# Residue changes in an antibody Fv facing a TPM domain-containing protein

The target is a TPM domain-containing protein from Gammaproteobacteria, possibly one domain of a longer chain: MKRLLRHLFASSAHRLFPPESLRRIHDAIAASERRHRGEICFAVESALHWRDVLAGVDSRRRAEHGFSALRVWDTEANNGVLIYLLLADHRIEIVADRGLRERVGPAQWRGICQALEARMRAGECEQAIIDGVGRIGELLAEHFPPRKGETDEDELPNAPVILR

The starting VH and VL, each numbered sequentially from its first residue: VH: QVQLVQSGAEVKKPGASVKVSCKASGYTLTDHAMNWVRQAPGQGLEWMGLINSYYGIINYAQKLQGRVTMTTDTSTSTAYMELRSLRSDDTAVYYCARRIRRSGFAYWGQGTLVTVSS VL: DIQMTQSPSSLSASVGDRVTITCKASQNINSYLGWYQQKPGKAPKRLIYSASSLSSGVPSRFSGSGSGTEFTLTISNLQPEDFATYYCQQYYGSTDTFGQGTKLEIK

Folding the sequences together gives this model.
Amino acid sequence: MKRLLRHLFASSAHRLFPPESLRRIHDAIAASERRHRGEICFAVESALHWRDVLAGVDSRRRAEHGFSALRVWDTEANNGVLIYLLLADHRIEIVADRGLRERVGPAQWRGICQALEARMRAGECEQAIIDGVGRIGELLAEHFPPRKGETDEDELPNAPVILR
Amino acid sequence: QVQLVQSGAEVKKPGASVKVSCKASGYTLTDHAMNWVRQAPGQGLEWMGLINSYYGIINYAQKLQGRVTMTTDTSTSTAYMELRSLRSDDTAVYYCARRIRRSGFAYWGQGTLVTVSS
Amino acid sequence: DIQMTQSPSSLSASVGDRVTITCKASQNINSYLGWYQQKPGKAPKRLIYSASSLSSGVPSRFSGSGSGTEFTLTISNLQPEDFATYYCQQYYGSTDTFGQGTKLEIK
């Protein structure tokens, strides 16, 4: 019951992430992706549909759906990473593909999520995501640095996605 | 070097099924989704669907839902596309294709002509 | 599904000409767009990925531009081998969609 009310009255993703904010996040992802062979995606969702809330869908399951639907798995080195934000539940989920997941332990992922969630509770939503992009970018740069000659093959970063 | 080699041309009657194979070499089949694209004579390219066998993700084009099945056999590094209840408008060249990064289809099979005629 | 609309559907040009082919998406696809060249009896060949990035081995007379919903392929100084059919393709959503194609013919 309390969760359903949170999702009915959640702050809009568009209010917390206006176009200028999304553009700055997009630019941060682009800057990061020039230093590694991976892909970082950001998706934000204001609230879940009431049927999903009643069915007990949690933020992790929703993030995994986003990983699939946004094709974050579709990278050459299987090193895509999704940062998913569910505003109604104040939750950040990081879903990493097998290439990075095998190299970075669950505690490191949880620590990153906790740090970003703390910034968001302080009202620093955009900065939290940009910091998350930076932290994940450093992990990707460590494990998947550019190959010799790859600086000639630019990948355009994913623009942030507002899910429903 | 990535190569996609497809099975040979087939002639089928309406109502039959066809199963086209695509043998992949130069990479591990489960590391990347296999996509299928067809082209009717004189027509454009039509994406049919994909299979990512590592995550069990299968997406079919809505038009083909219920008539198409995509599978893989990792022991032979081979992907399969089966199209059932064939109609004359299923006559096409069928391609398997693989992405490189999130940047489109860089690797294509040579194509398999499937002719459906009564 | 995201619809991709190419224009023109056919185009006649002479060797040495500069031509432009456009592709419009039914919704924002960021820069998740590829351009392909196909000659009769051959599999398509990727020319451009990520809207503007040139594939390896593709001559620099080919270029792509655009983002969001409107994209262009430009071929400068047309050569005889450039007469082919060209397709755009979006890969932003959960499905892929190709444009209907643009046939480039010699005048």

Nobody measured binding here; every structure and every effect described below was computed by a structure prediction model.

## 1. VL Y32F

The first candidate changed Y32 in CDR-L1 to phenylalanine. In the starting design, this tyrosine rested against target N158 and hydrogen-bonded to it. Removing the hydroxyl kept the ring but took away its polar end.

By the model, the candidate was about as likely to bind as the starting design, which stayed the baseline. F32 made almost no contact with N158, and VL N30 lost its contact with target A159, while VH Y54 gained a hydrogen bond to target R101. The new bond may have offset the lost one, which would explain the level result.

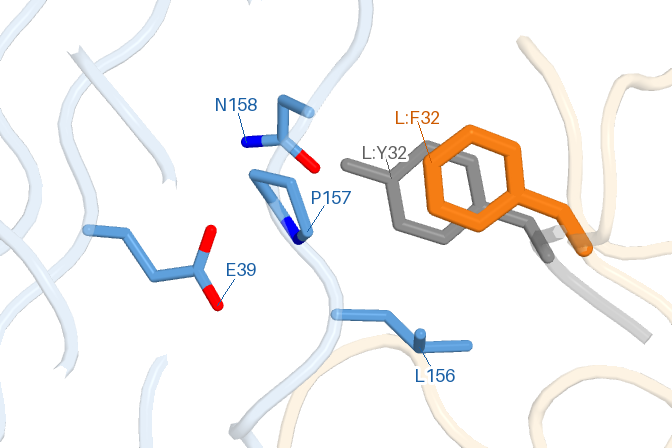
Close-up of VL Y32F with target residues E39, L156, P157 and N158; the old side chain is gray, the new one orange and the target blue. Dashes in these pictures mark polar contacts in a single prediction; the description keeps to bonds found in a majority of the models.

## 2. VH Y54G

The next change was in CDR-H2, where Y54 lay against target R98, a helix residue. Glycine at this position has no side chain to offer.

This candidate ranked lower, and the baseline kept its tyrosine. G54 hardly met R98. The neighboring VH Y55 picked up a contact with R98, and the backbone of VL S56 formed a hydrogen bond to target E153, but neither made up the difference. The likely reason is the loss of the aromatic surface that had covered the arginine.

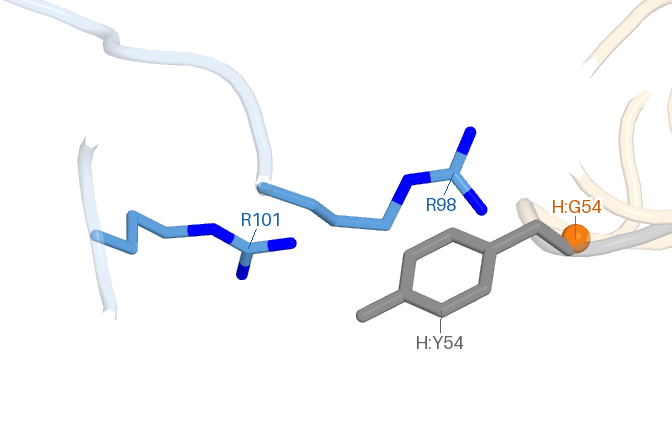
Close-up of VH Y54G with target residues R98 and R101.

## 3. VH Y54R

The same tyrosine, again in contact with target R98, was now changed to arginine, which is long enough to reach the target but positively charged.

The model put this candidate far below the baseline, so Y54 stayed. R54 still touched R98, but with two positive charges close together. VH Y55 also lost its hydrogen bond to target R101, and VL N30 its contact with A159, although VH R102 gained a salt bridge with target E33. Charge repulsion is the probable cause, since this part of the target already carries R98 and R101.

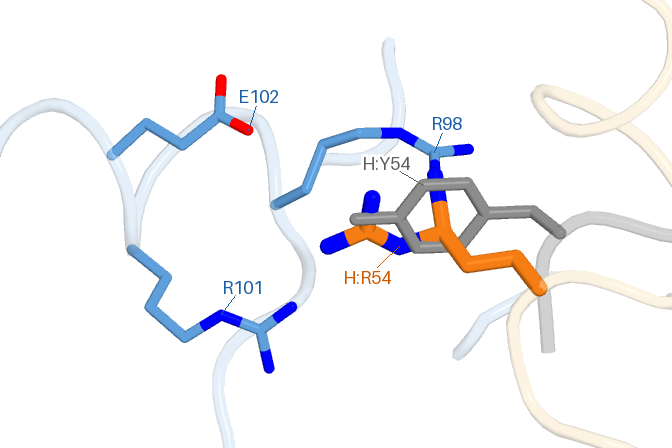
Close-up of VH Y54R with target residues R98, R101 and E102.

## 4. VL D96R

D96 in CDR-L3 formed a salt bridge with target R71, a loop residue. The change to arginine reversed the charge at that position.

The candidate was less likely to bind, by the model, and D96 was retained. R96 sat near R71 with like charge and paired with target D74 instead, while the whole predicted pose shifted. VL Y32 gained contact with target L156 and a hydrogen bond to its backbone, and VH Y54 gained a bond to R101; VH H32 lost its bond to the backbone of E76. Giving up an attraction to R71 for a repulsion probably weighed most, though the shifted pose makes this hard to isolate.

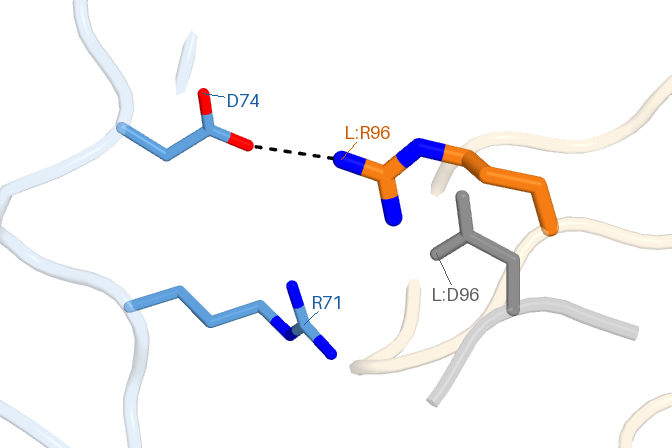
Close-up of VL D96R with target residues R71 and D74.

## 5. VH A33Y

A33, in CDR-H1, placed its small side chain against target W73. Tyrosine would put a large aromatic ring in the same place.

The candidate fell far below the baseline, and the alanine remained. The model did not settle on a binding arrangement it could trust, so there are no new contacts to interpret. A plausible reading is that the space beside W73 is too tight for a ring this size.

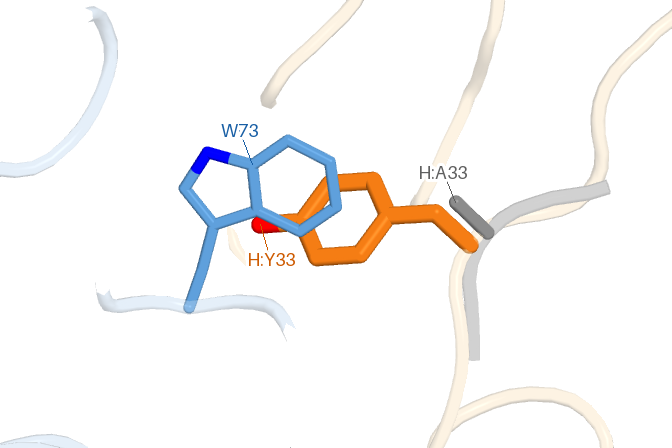
Close-up of VH A33Y with target residue W73.

## 6. VH R99E

In CDR-H3, R99 had mixed surroundings: it formed a salt bridge with target D74 but also sat close to target R71, which carries the same charge. Glutamate swaps both relationships.

The result was a lower rank, and R99 stayed in the baseline. As the charges suggest, E99 paired with R71 and now sat near D74 with like charge, while still touching it. The swap seems to have traded one conflict for another, which may be why it brought no benefit, but the contacts alone do not show why it came out worse.

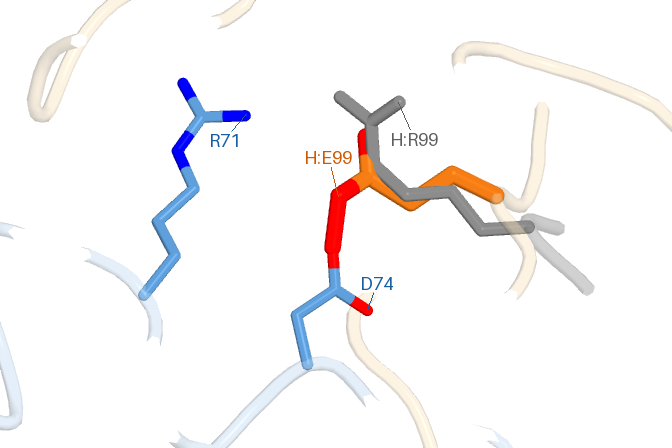
Close-up of VH R99E with target residues R71 and D74.

## 7. VH L50V

L50 in CDR-H2 was another residue resting against target W73. Valine is also hydrophobic, but shorter.

The model saw little to separate this candidate from the baseline, which was left unchanged. V50 nearly lost touch with W73, while VH R102 gained a salt bridge with target E33. Other residues also contact W73, so the loss of one hydrophobic contact may have been easy to absorb.

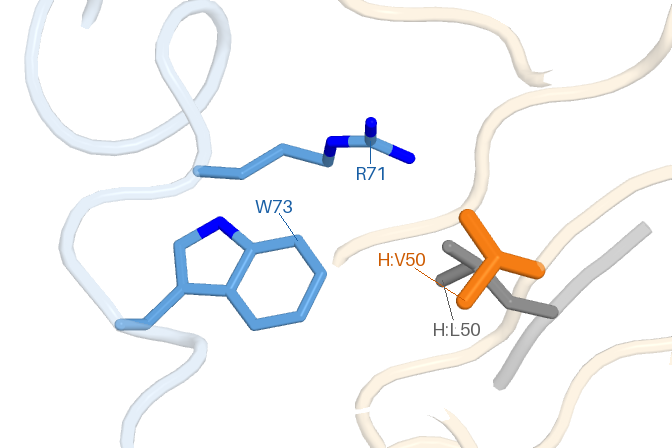
Close-up of VH L50V with target residues R71 and W73.

## 8. VH N52W

N52, also in CDR-H2, lay against target W73 as well. Tryptophan would replace a modest polar side chain with the largest one available.

This candidate was much less likely to bind, by the model, and N52 was kept. No dependable arrangement emerged, so the new residue's contacts cannot be described. The sheer bulk of tryptophan in an already occupied region is the simplest explanation.

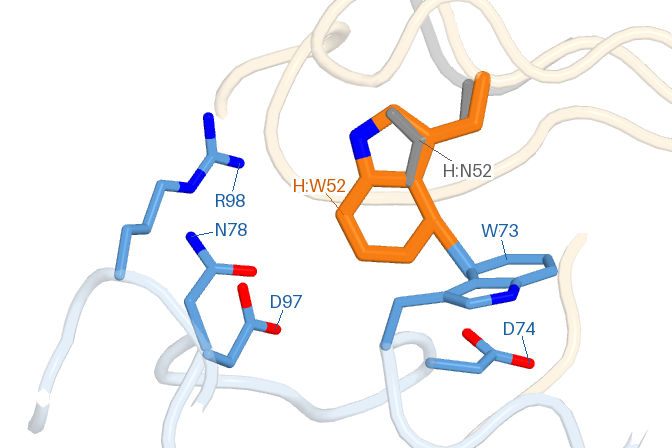
Close-up of VH N52W with target residues W73, D74, N78, D97 and R98.

## 9. VH A33I

Position 33 of CDR-H1 came up again, with alanine still against target W73. Isoleucine is smaller than tyrosine and wholly nonpolar, but it is branched and considerably larger than alanine.

It too ranked far lower, leaving A33 in place. Once more the model gave no pose worth interpreting. Since a polar aromatic and a nonpolar aliphatic residue both did badly here, size looks like the shared problem.

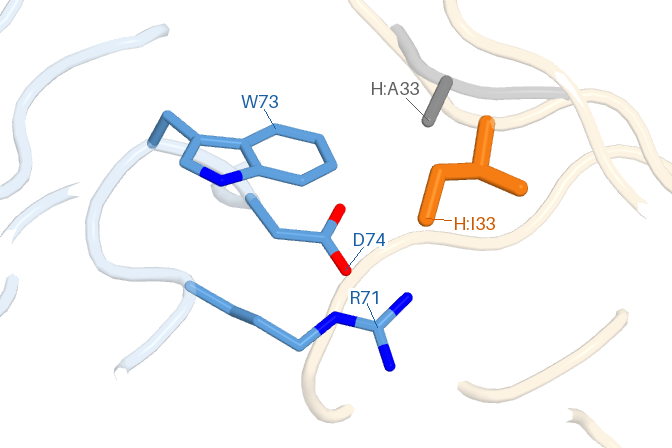
Close-up of VH A33I with target residues R71, W73 and D74.

## 10. VH Y55N

Y55 in CDR-H2 had the broadest set of contacts of any residue changed so far. It lay against target F67, W73 and D97, and hydrogen-bonded to D97 and R101. Asparagine keeps some polarity but loses the ring.

The predicted effect was a large drop, and the tyrosine stayed. The model had no confident placement for this candidate either. Asparagine is probably too small, and lacks the aromatic surface, to replace what Y55 did.

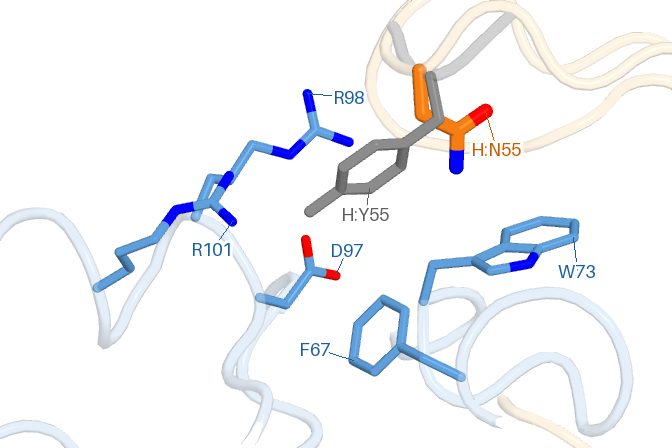
Close-up of VH Y55N with target residues F67, W73, D97, R98 and R101.

## 11. VH T30I

T30 in CDR-H1 met the target through its backbone, which hydrogen-bonded to target R98. Isoleucine changes the side chain from polar to greasy.

The candidate and the baseline came out about level, so T30 was retained. The backbone bond to R98 survived, and VH Y54 gained a hydrogen bond to target R101. Because the contact here does not depend on the side chain, changing it would be expected to matter little.

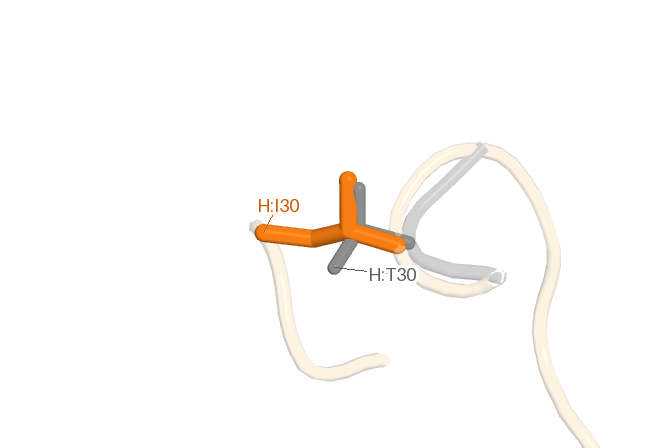
Close-up of VH T30I, with no target residue close enough to be drawn.

## 12. VH Y55K

Y55, with its contacts to target F67, W73 and D97 and its hydrogen bonds to D97 and R101, was next changed to lysine, which is long, flexible and positively charged.

By the model, binding became far less likely, and Y55 stayed in the baseline. K55 kept its contact with F67 and formed a salt bridge with target E64, but its links to W73, D97 and R101 were gone. VH Y54 did gain a bond to R101. One new charge pair apparently could not stand in for the aromatic ring and its several contacts.

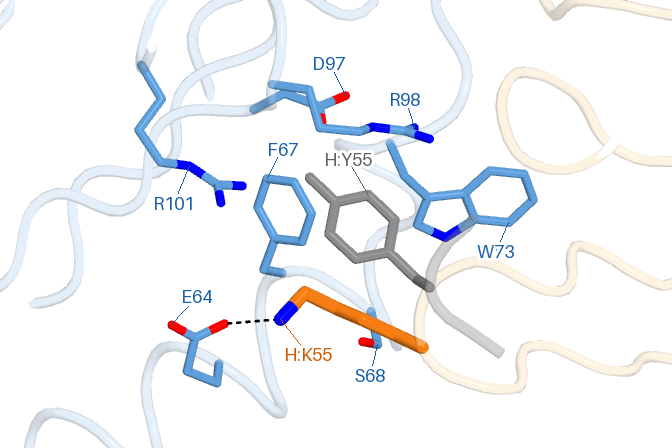
Close-up of VH Y55K with target residues E64, F67, S68, W73, D97, R98 and R101.

## 13. VH I100V

I100 in CDR-H3 only grazed target E76. Valine has the same branched, nonpolar character with one carbon fewer.

This candidate ranked higher than the baseline and replaced it, so V100 was carried forward. V100 rested against target T75 and E76. Elsewhere, VH Y54 bonded to R101, VH R101 to N158, and VH R102 formed a salt bridge with E33; VL N30 lost its contact with A159. The slightly smaller side chain may let the loop sit better against the target, though the gains elsewhere could account for much of the effect.

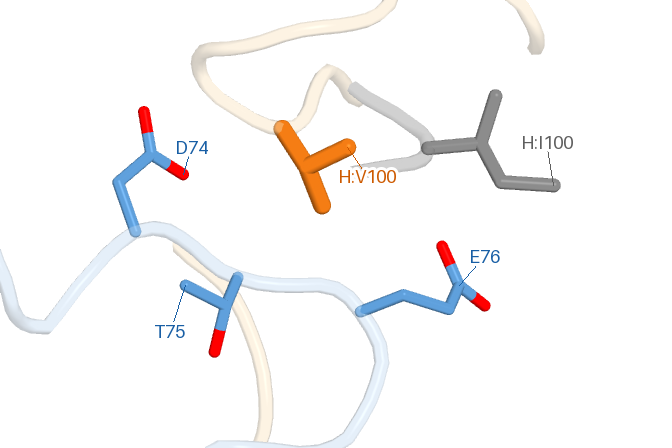
Close-up of VH I100V with target residues D74, T75 and E76, the old binder laid onto the new pose.

## 14. VH R99L

With V100 in place, position 99 was revisited. R99 still paired with target D74 while sitting near the like-charged R71. Leucine is nonpolar and carries no charge.

The model judged this candidate more likely to bind than the baseline, and L99 joined V100 in the new one. L99 itself had little contact with D74. VH R101 moved against R71, despite their like charge, and VH S103 reached E76; in exchange, V100 lost its contact with E76, and R101 lost its bonds to N158 and to the backbone of D74. A neutral residue avoids the charge conflict that arginine had with R71 and glutamate had with D74, which is the likeliest reason.

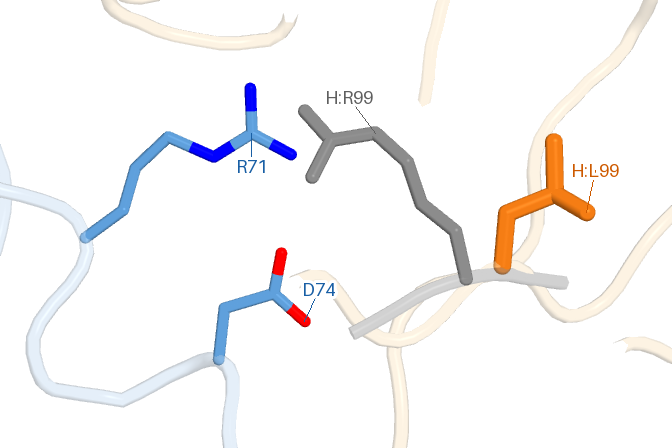
Close-up of VH R99L with target residues R71 and D74.

## 15. VH A33G

On the baseline carrying L99 and V100, A33 still touched target W73. Glycine removes even its small methyl group.

The ranking hardly moved, and A33 stayed. G33 had almost no contact with W73, while VH R101 gained a salt bridge with target E39. A methyl group offers little surface, so its loss may simply cost little.

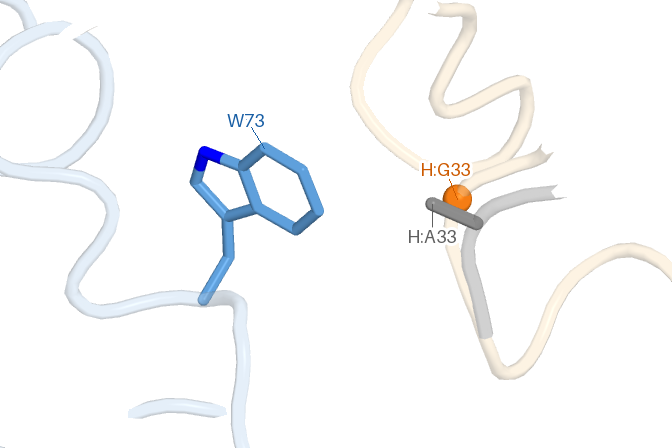
Close-up of VH A33G with target residue W73.

## 16. VL S94L

S94 in CDR-L3 had no lasting contact with the target in the current baseline. Leucine would add a larger, nonpolar side chain there.

The model rated the two about equally, and S94 was kept. L94 did reach target A69, but alanine's small side chain presents little nonpolar surface, which may be why the new contact added nothing noticeable.

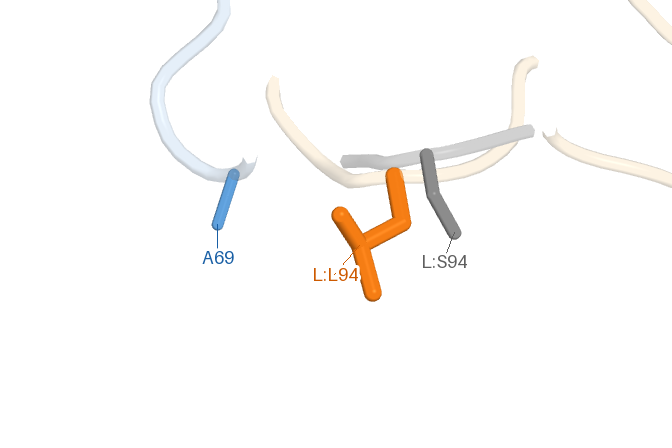
Close-up of VL S94L with target residue A69.

## The final design

The best design overall carries two changes from the start, VH R99L and VH I100V. The model ranks it as far more likely to bind than the starting design: VH: QVQLVQSGAEVKKPGASVKVSCKASGYTLTDHAMNWVRQAPGQGLEWMGLINSYYGIINYAQKLQGRVTMTTDTSTSTAYMELRSLRSDDTAVYYCARLVRRSGFAYWGQGTLVTVSS VL: DIQMTQSPSSLSASVGDRVTITCKASQNINSYLGWYQQKPGKAPKRLIYSASSLSSGVPSRFSGSGSGTEFTLTISNLQPEDFATYYCQQYYGSTDTFGQGTKLEIK

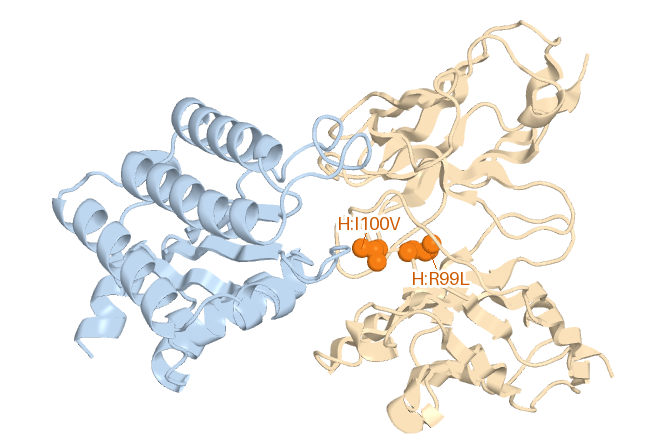
The whole final complex, with the target in pale blue, the binder in pale orange and the side chains that differ from the start as orange spheres.

## What this target wants from a binder

The predictions favor a VH-led interface built around target W73 and the arginines R71, R98 and R101. In CDR-H2, position 55 wants tyrosine: its ring and hydrogen bonds reach several target residues at once, and neither asparagine nor lysine replaced it. Position 54 also favors tyrosine, beside R98; glycine was worse there and arginine much worse.

Close to W73, small side chains are the safer choice. Position 33 of VH tolerated alanine or glycine but not isoleucine or tyrosine, and position 52 favored asparagine over tryptophan. Position 50 accepted either leucine or valine.

In CDR-H3, position 99 lies between a positive and a negative target residue, R71 and D74. Leucine was favored over arginine there, while glutamate did worse than arginine, though leucine was tried only alongside V100. At position 100, valine was favored over isoleucine, for reasons the contacts only partly explain. In VL, an acidic residue at position 96 suits R71, and arginine does not.

VH position 30 and VL positions 32 and 94 tolerated the single change tried at each, so they look less decisive. The main things to avoid are added positive charge near R71 and R98, and bulk pushed against W73.